Nanobody design against a CopC domain-containing protein

Target, a CopC domain-containing protein from Mycobacteriaceae: MRAIVLLAQSAALDQAGTVHALGLGWTASSTPVPQHALVIFVEVEWSELNTSFPIRAELVDSDGVRVAHTEHGVIKAKHKPVHPEGTPVTIPFTATIPPLKLVAGQRYQWRVSIDDEMHEDWLAGFTVTDEN

Starting nanobody, numbered sequentially along the chain: QVQLVESGGGVVQPGRSLRLSCAASGFTDDDYWMGWYRQAPGKQRELVAYIDLDDGSTRYADSVKGRFTISRDNSKNTMYLQMNSLKPEDTAVYYCARVRKNSFNDAYWGQGTQVTVSS

Structure prediction before any mutation:
């Protein structure tokens, strides 16, 4: 299982399960950091289909101290007749994050864990530059 | 209107058992799972166990695996958490939740029930 974590200003899933996002790719903000969104694409391998995995995101500071988090969600990707055997399925997640008062001059990372495992690539970082 | 009502919490000694119940109403089952979360004082809320309402499959946090069992009465929209061999670290407010699959922000929560494990 692999994940891509993106920062957006806003994001939502439509009824077809496709992400609509505005303001992807920001890397700096003033504080309070305004409401923003995580977009998480989870690639589920063929052998992992029809199995449930817990997922969570946590915001950590440069010392590794958690300053915010999402609730645990659950990933379950099902086999569909149109999917070629042995191919992975991508599941999009979105989370709306309320405004956060953070420390200016600090760097932060949203880190994703799946099945209580974290990987160095499952993150999105930003810098808080000043007070607004 | 969706409503979740927990019951069965209490104070017990280490090594004893409790059974929590969660009565749910107003749902269709195929896009949701149900679970138990817990929050100890000064700690973040954590997922303890969940059951997929579609196929009945279950999953447990490592800290409770082998001691806790989640189950569902298919006819009554009631979920249970059987908690055996309770330890002081299991002390928490336990919440029932019904959560849309593949989502963080689309959940219904109960009010919580206190479980205290102390000598």
């Amino acid at each position: 299982m692999r994940a891509i974590v993106l920062l957006a200003q806003s994001a939502a899933l439509d009824q077809a399960g496709t992400v609509h996002a505005l303001g992807l790719g920001w890397t700096a903000s003033s504080t309070p950091v305004p409401q923003h969104a995580l977009v998480i694409f989870v690639e589920v391998e063929w052998s992992e289909l029809n199995t449930s995995f817990p997922i969570r995101a946590e915001l950590v500071d440069s010392d590794g101290v958690r300053v915010a988090h999402t609730e645990h969600g659950v990933i379950k990707a099902k086999h569909k007749p149109v999917h070629p055997e042995g191919t992975p399925v991508t599941i999009p997640f979105t989370a709306t994050i309320p405004p956060l008062k953070l420390v200016a001059g600090q760097r932060y990372q949203w880190r994703v864990s799946i099945d209580d495992e974290m990987h160095e690539d499952w993150l999105a970082g930003f810098t808080v530059t000043d007070e607004n | 209107q969706v409503q979740l009502v927990e019951s069965g919490g209490g104070v017990v000694q280490p090594g004893r058992s409790l059974r929590l119940s969660c009565a749910a109403s107003g749902f269709t089952d195929d896009d949701y799972w149900m679970g138990w979360y817990r929050q100890a004082p000064g700690k973040q809320r954590e997922l303890v166990a969940y059951i997929d309402l579609d196929d009945g499959s279950t999953r447990y946090a490592d800290s409770v695996k082998g001691r806790f069992t989640i189950s569902r009465d298919n006819s009554k929209n009631t979920m249970y958490l059987q908690m055996n061999s309770l330890k002081p670290e299991d002390t928490a407010v336990y919440y029932c939740a019904r959560v849309r699959k593949n989502s963080f922000n689309d959940a219904y929560w109960g009010q919580g029930t206190q479980v205290t494990v102390s000598s």

All structures and outcomes here are computed predictions, and none has been checked by experiment.

Design 1. D52R, in the binder's CDR2, is predicted to strongly disfavor binding. The original Asp52 rests against target Lys76 and forms a salt bridge with it, whereas the arginine variant cannot be placed reliably on the target. Reversing the charge probably turns an attraction into a repulsion. The starting nanobody remains the current lead.

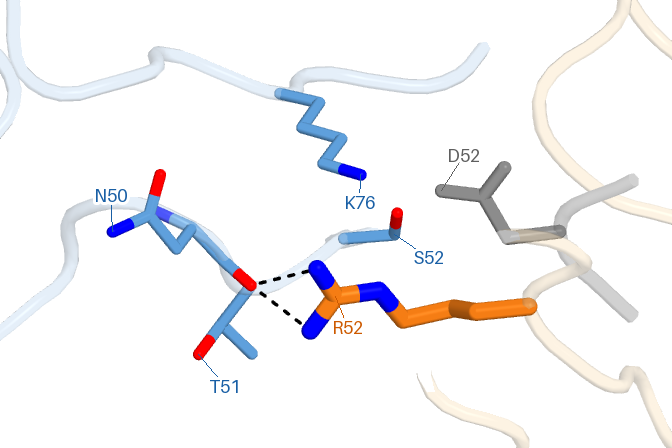
D52R near target Ser52 and Lys76, with the old side chain in gray, the new one in orange and target residues in blue. The close-ups each come from a single predicted structure, whose polar contacts are dashed; a bond that most other predictions lack is treated as absent in the text.

Design 2. Given V99K in CDR3, the variant is expected to surpass the current lead in binding. Val99 has no consistent contact with the target, but the longer lysine reaches the backbone of target His72 and donates a hydrogen bond. Binder Tyr50 also gains a hydrogen bond to target Ser52. These added polar contacts plausibly account for the gain, and V99K is carried forward.

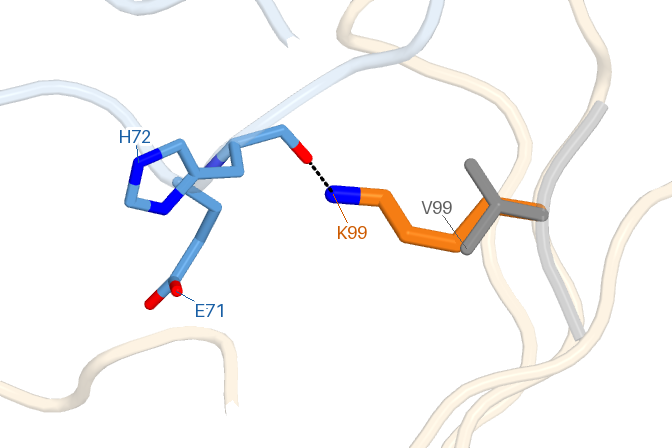
V99K beside target Glu71 and His72.

Design 3. R59F+S103L is expected to weaken binding severely. In CDR2, Arg59 hydrogen-bonds to the backbone of target Ser52 and pairs with target Asp115, while Ser103 in CDR3 only grazes target Gly73 and Phe93. The variant has no dependable binding pose. Phenylalanine cannot replace arginine's polar contacts, and leucine may crowd the loop, but the two effects cannot be separated. Both edits are dropped.

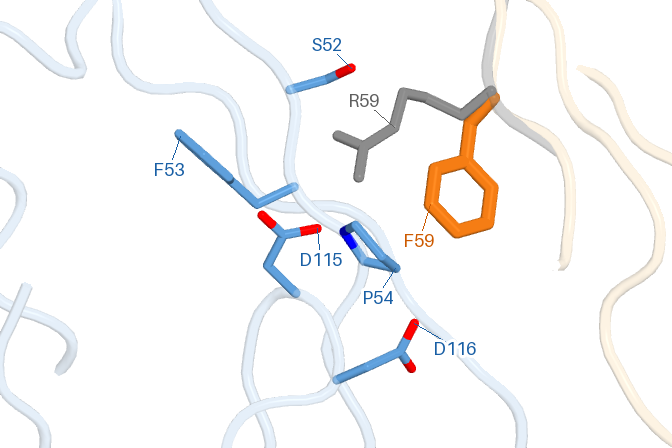
R59F, overlaid on the earlier design's pose, with target Ser52, Pro54 and Asp115.

Design 4. Y50V+N105Y, spanning CDR2 and CDR3, strongly disfavors binding in the prediction. Binder Tyr50 hydrogen-bonds to target Ser52 and lies against both it and target Val74, and binder Asn105 bonds to the backbone of target Thr94. After the edits, the complex is too uncertain to read contacts from. Losing the ring and hydroxyl at 50 or adding bulk at 105 could each be responsible. The current lead stands.

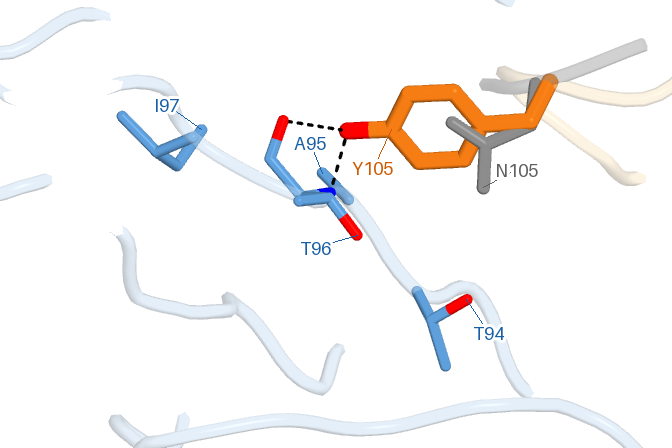
N105Y alongside target Thr94, Ala95 and Thr96.

Design 5. Given K99Y+N102I in CDR3, the variant is expected to fall far short of the current lead in binding. Lys99 bonds to the backbone of target His72. Asn102 pairs backbone to backbone with target Val74, bonds to the backbone of target Lys76 and touches target Ile91. No convincing pose remains, perhaps because the loop depends on one or both of these polar side chains. Neither edit is kept.

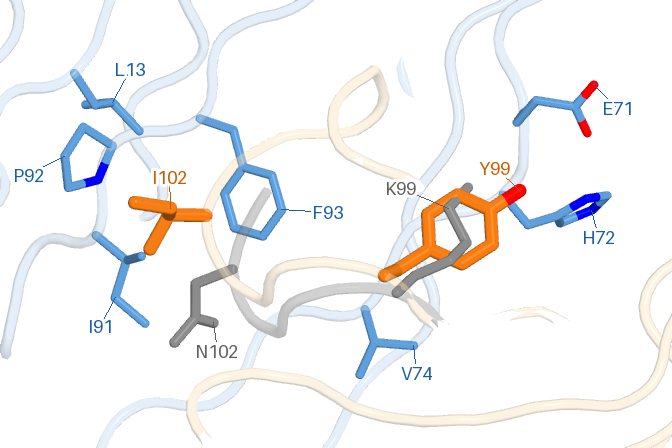
K99Y+N102I with target His72, Val74 and Ile91.

Design 6. K101Y in CDR3 is expected to improve binding. Lys101 holds a positive charge close to target Lys76, whereas tyrosine lays its ring against target Val74 and Lys76. Replacing repulsion with packing is the likely benefit. Elsewhere, binder Tyr50 gains contact with target Pro54, and binder Asp62 comes near the like-charged target Asp116. The gain comes despite binder Gln44 losing its hydrogen bond to target Arg66, binder Asp55 its salt bridge to target Lys76, and binder Phe104 its contact with target Arg56. The current lead becomes V99K+K101Y.

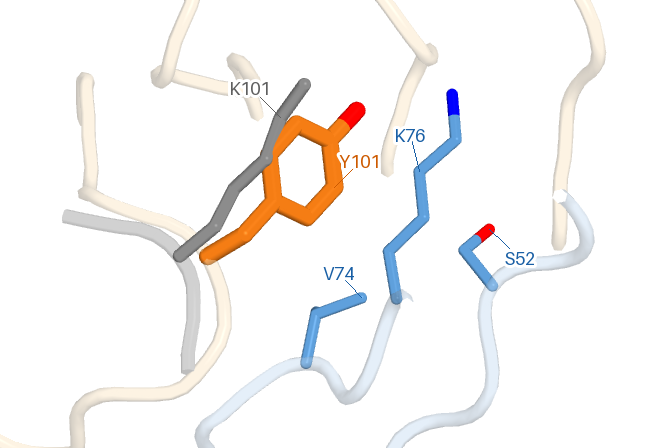
K101Y next to target Ser52, Val74 and Lys76.

Design 7. D54F+N102D, in CDR2 and CDR3, is predicted to disfavor binding heavily. Asp54 forms salt bridges with target Lys76 and Lys78, but Phe54 merely brushes Lys76. Asp102 gives up the backbone bonds of Asn102 and only skims target Leu13, Phe93 and Thr94. A new salt bridge from binder Asp31 to target Lys78 apparently cannot compensate. Either edit may carry the cost, and both are discarded.

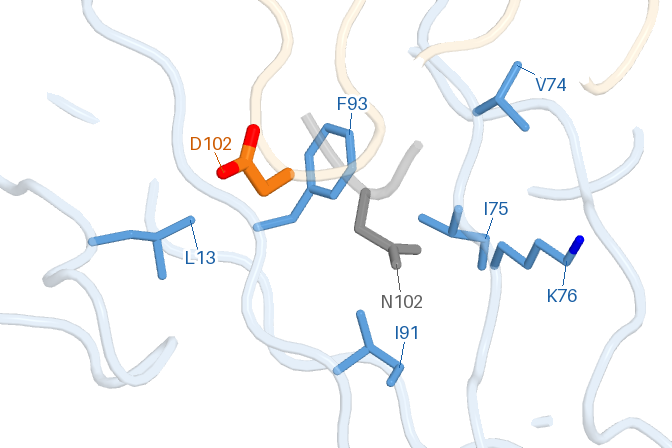
N102D with target Leu13, Val74, Lys76 and Phe93.

Design 8. Given D52N+A107G, the variant is expected to bind better than the current lead. Position 52 trades its salt bridge with target Lys76 for a hydrogen bond to target Ser52. Position 107 in CDR3 has no steady contact before or after, so any effect of glycine is probably through loop shape. Binder Phe104 shifts its packing from target Gly73 to Thr70, while binder Asp54 loses its bridge to target Lys78 and binder Lys99 its bond to target His72. The contacts do not clearly explain the gain or assign it to one edit. Both join the current lead.

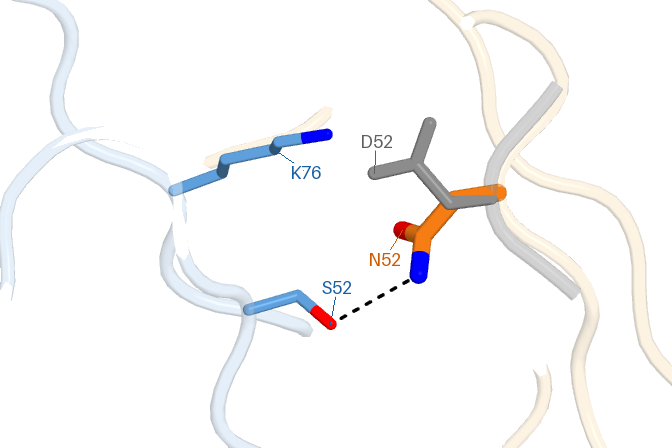
D52N with target Ser52 and Lys76.

Design 9. Y101W is expected to weaken binding. Tryptophan keeps the contacts with target Val74 and Lys76 and extends to target Ser52, and binder Asn102 and Phe104 gain some packing. However, binder Asn52 loses its hydrogen bond to target Ser52, as does binder Gln44 to target His69. The larger ring may disturb its polar neighbors, and Tyr101 stays.

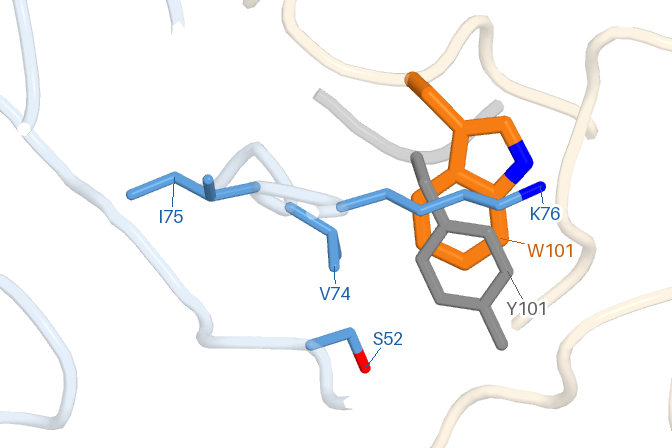
Y101W beside target Ser52, Val74 and Lys76.

Design 10. R59H in CDR2 has a roughly neutral influence on predicted binding. Arginine's bond to the target Ser52 backbone and its salt bridge with target Asp115 give way to histidine packing against target Pro54 and hydrogen-bonding to Asp115. This suggests that a polar partner for that aspartate is enough, without a full positive charge. The current lead keeps Arg59.

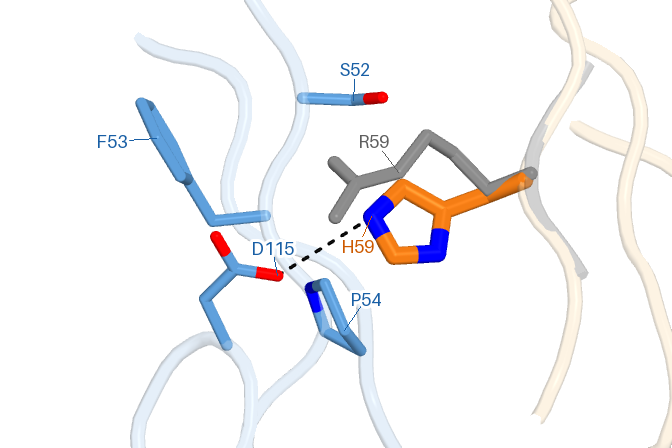
R59H near target Ser52, Pro54 and Asp115.

Design 11. Given W33L+Y101F, the variant is expected to bind far less well than the current lead. Leu33 in CDR1 still touches target Val74, and Phe101 still meets target Val74 and Lys76. The losses appear in the framework, where binder Tyr37 and Leu47 lose their hydrogen bonds to target His72. Binder Gln44 moves its bond to the backbone of target His69, and binder Arg59 gains contacts with target Pro54 and Asp116. The nanobody may be sitting differently, though neither edit can be singled out. The pair is dropped.

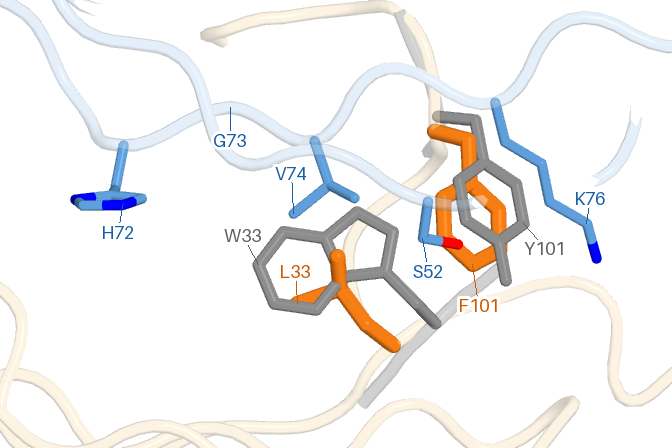
W33L+Y101F with target His72, Val74 and Lys76.

Design 12. Y101E is expected to weaken binding greatly. Glutamate keeps contact with target Lys76 and forms a salt bridge with target Lys78, but no longer covers target Val74. Binder Tyr50 also moves its hydrogen bond to the backbone of target Ser52. Ring packing over the valine seems to matter more here than charge pairing, and Tyr101 is retained.

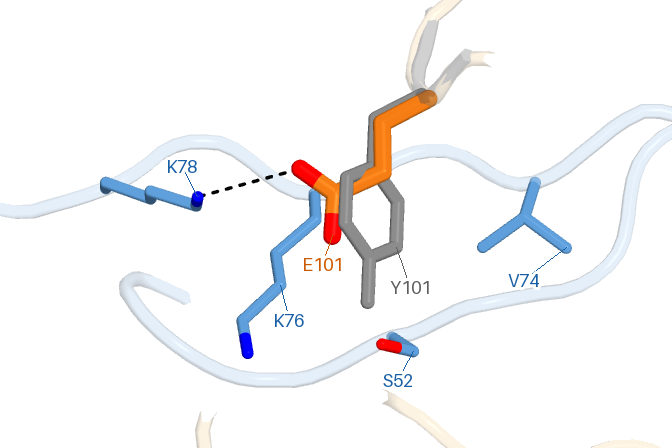
Y101E near target Val74, Lys76 and Lys78.

Design 13. W33H in CDR1 is predicted to be about neutral for binding. Histidine sits against target Val74, as tryptophan does. The backbone of target His72 loses its hydrogen bond from binder Tyr37 but regains one from binder Lys99, which may be an even trade. A smaller ring appears sufficient, and the current lead is unchanged.

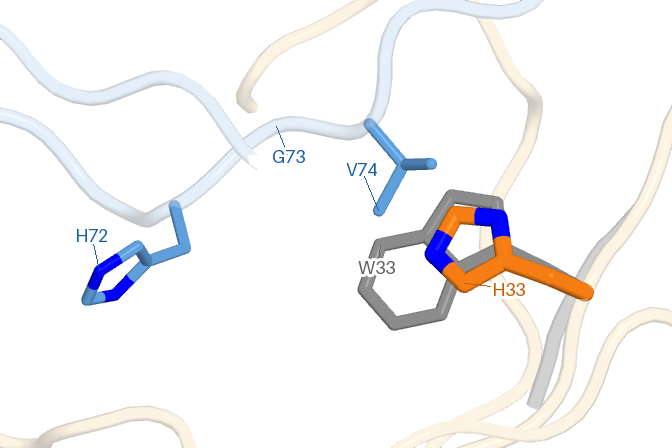
W33H alongside target His72, Gly73 and Val74.

Design 14. Given N102F, the variant is expected to fall short of the current lead in binding. Asparagine's bonds to the backbones of target Val74 and Lys76 disappear. Phenylalanine instead leans on target Leu13, and both it and binder Phe104 pair with the backbone of target Thr94. CDR3 seems to shift toward another target strand, and extra packing by binder Arg45 and Phe104 does not make up the difference. Asn102 stays.

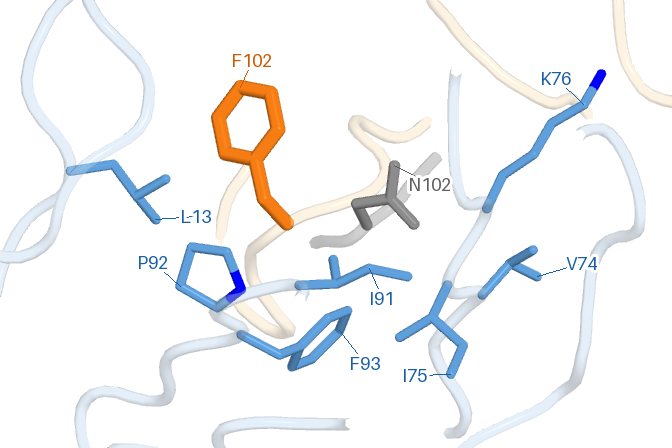
N102F with target Leu13, Val74, Lys76 and Ile91.

Design 15. N102K is expected to weaken binding. Lysine also abandons target Val74 and Lys76, lying against target Leu13 and Pro92 and pairing backbones with target Thr94. Binder Asp54 regains its bridge to target Lys78, but binder Leu47 loses its bond to target His72. Since aromatic and charged replacements shift alike, the original site probably suits a short polar side chain. The edit is not kept.

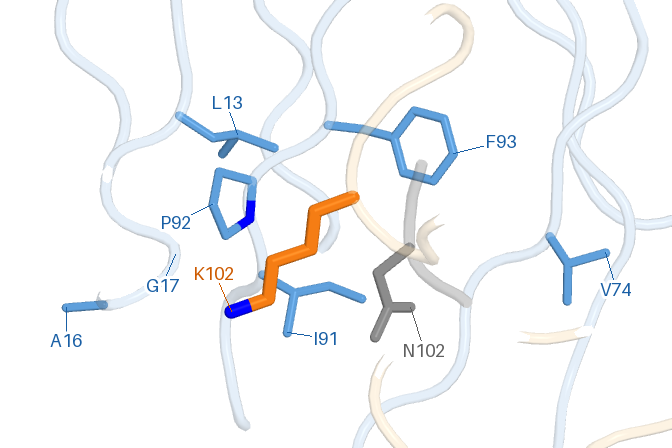
N102K with target Leu13, Val74 and Pro92.

Design 16. Y50V+N102D is predicted to disfavor binding. Valine loses tyrosine's contacts with target Ser52 and Val74, and binder Tyr37 and Leu47 lose their bonds to target His72. Unlike in design 7, Asp102 preserves the backbone bonds of Asn102 and its contact with target Ile91, and also rests against target Lys76. This points toward position 50, although no design tests either edit alone. The current lead holds.

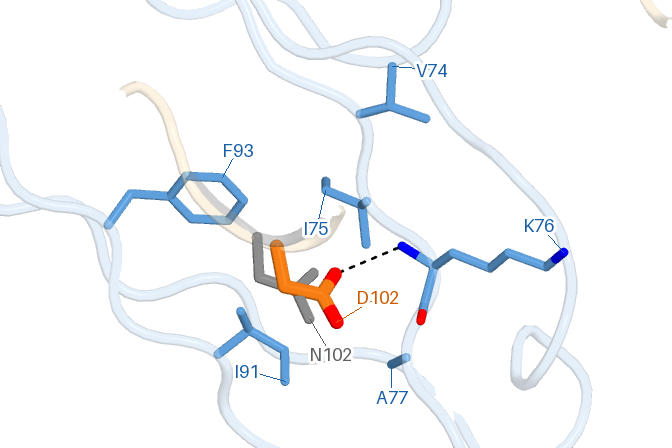
N102D beside target Val74, Lys76 and Ile91.

The best overall is design 8, which carries D52N+V99K+K101Y+A107G. It has a confidently modelled interface and is predicted to bind far better than the starting nanobody.

Final sequence: QVQLVESGGGVVQPGRSLRLSCAASGFTDDDYWMGWYRQAPGKQRELVAYINLDDGSTRYADSVKGRFTISRDNSKNTMYLQMNSLKPEDTAVYYCARKRYNSFNDGYWGQGTQVTVSS

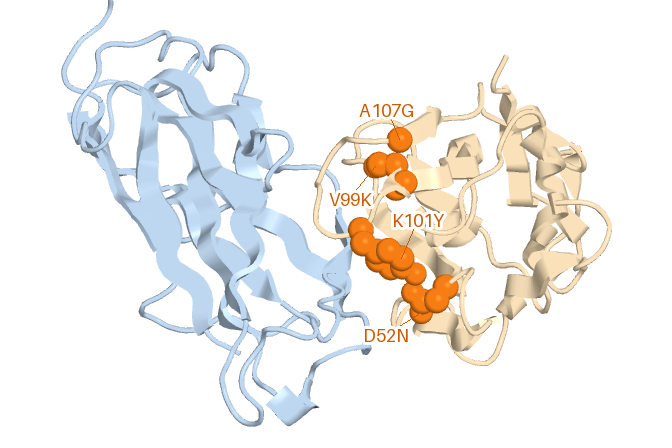
The final complex, with the target in pale blue, the binder in pale orange and side chains that differ from the start as orange spheres.

The predictions favor a binder that follows the target from His69 to Lys76 with both framework and loops. In the framework, Gln44 meets target Arg66 and His69, Arg45 and Trp109 meet target Glu71, and Tyr37 and Leu47 hydrogen-bond to target His72. Binder Phe104 occupies a hydrophobic patch formed by target Ile40, Ile55, Phe93 and Ala95. These positions are never edited, so their importance is inferred from contacts alone.

Around target Val74 and Lys76, the predictions favor tyrosine at binder position 101, a short polar residue at 102, preferably asparagine, and probably tyrosine at 50. Binder Asp54 and Asp55 supply negative charge for target Lys76. Lysine is preferred to valine at 99, although its hydrogen bond does not persist in the final design, and binder Asn52 and Gly107 are supported only as a pair. Histidine is tolerated at 33 or 59.

The predictions disfavor positive charge facing target Lys76, tryptophan or glutamate at binder position 101, and long or bulky side chains at 102. A new salt bridge or added packing is no assurance of better predicted binding when it costs the binder its contacts with target Val74.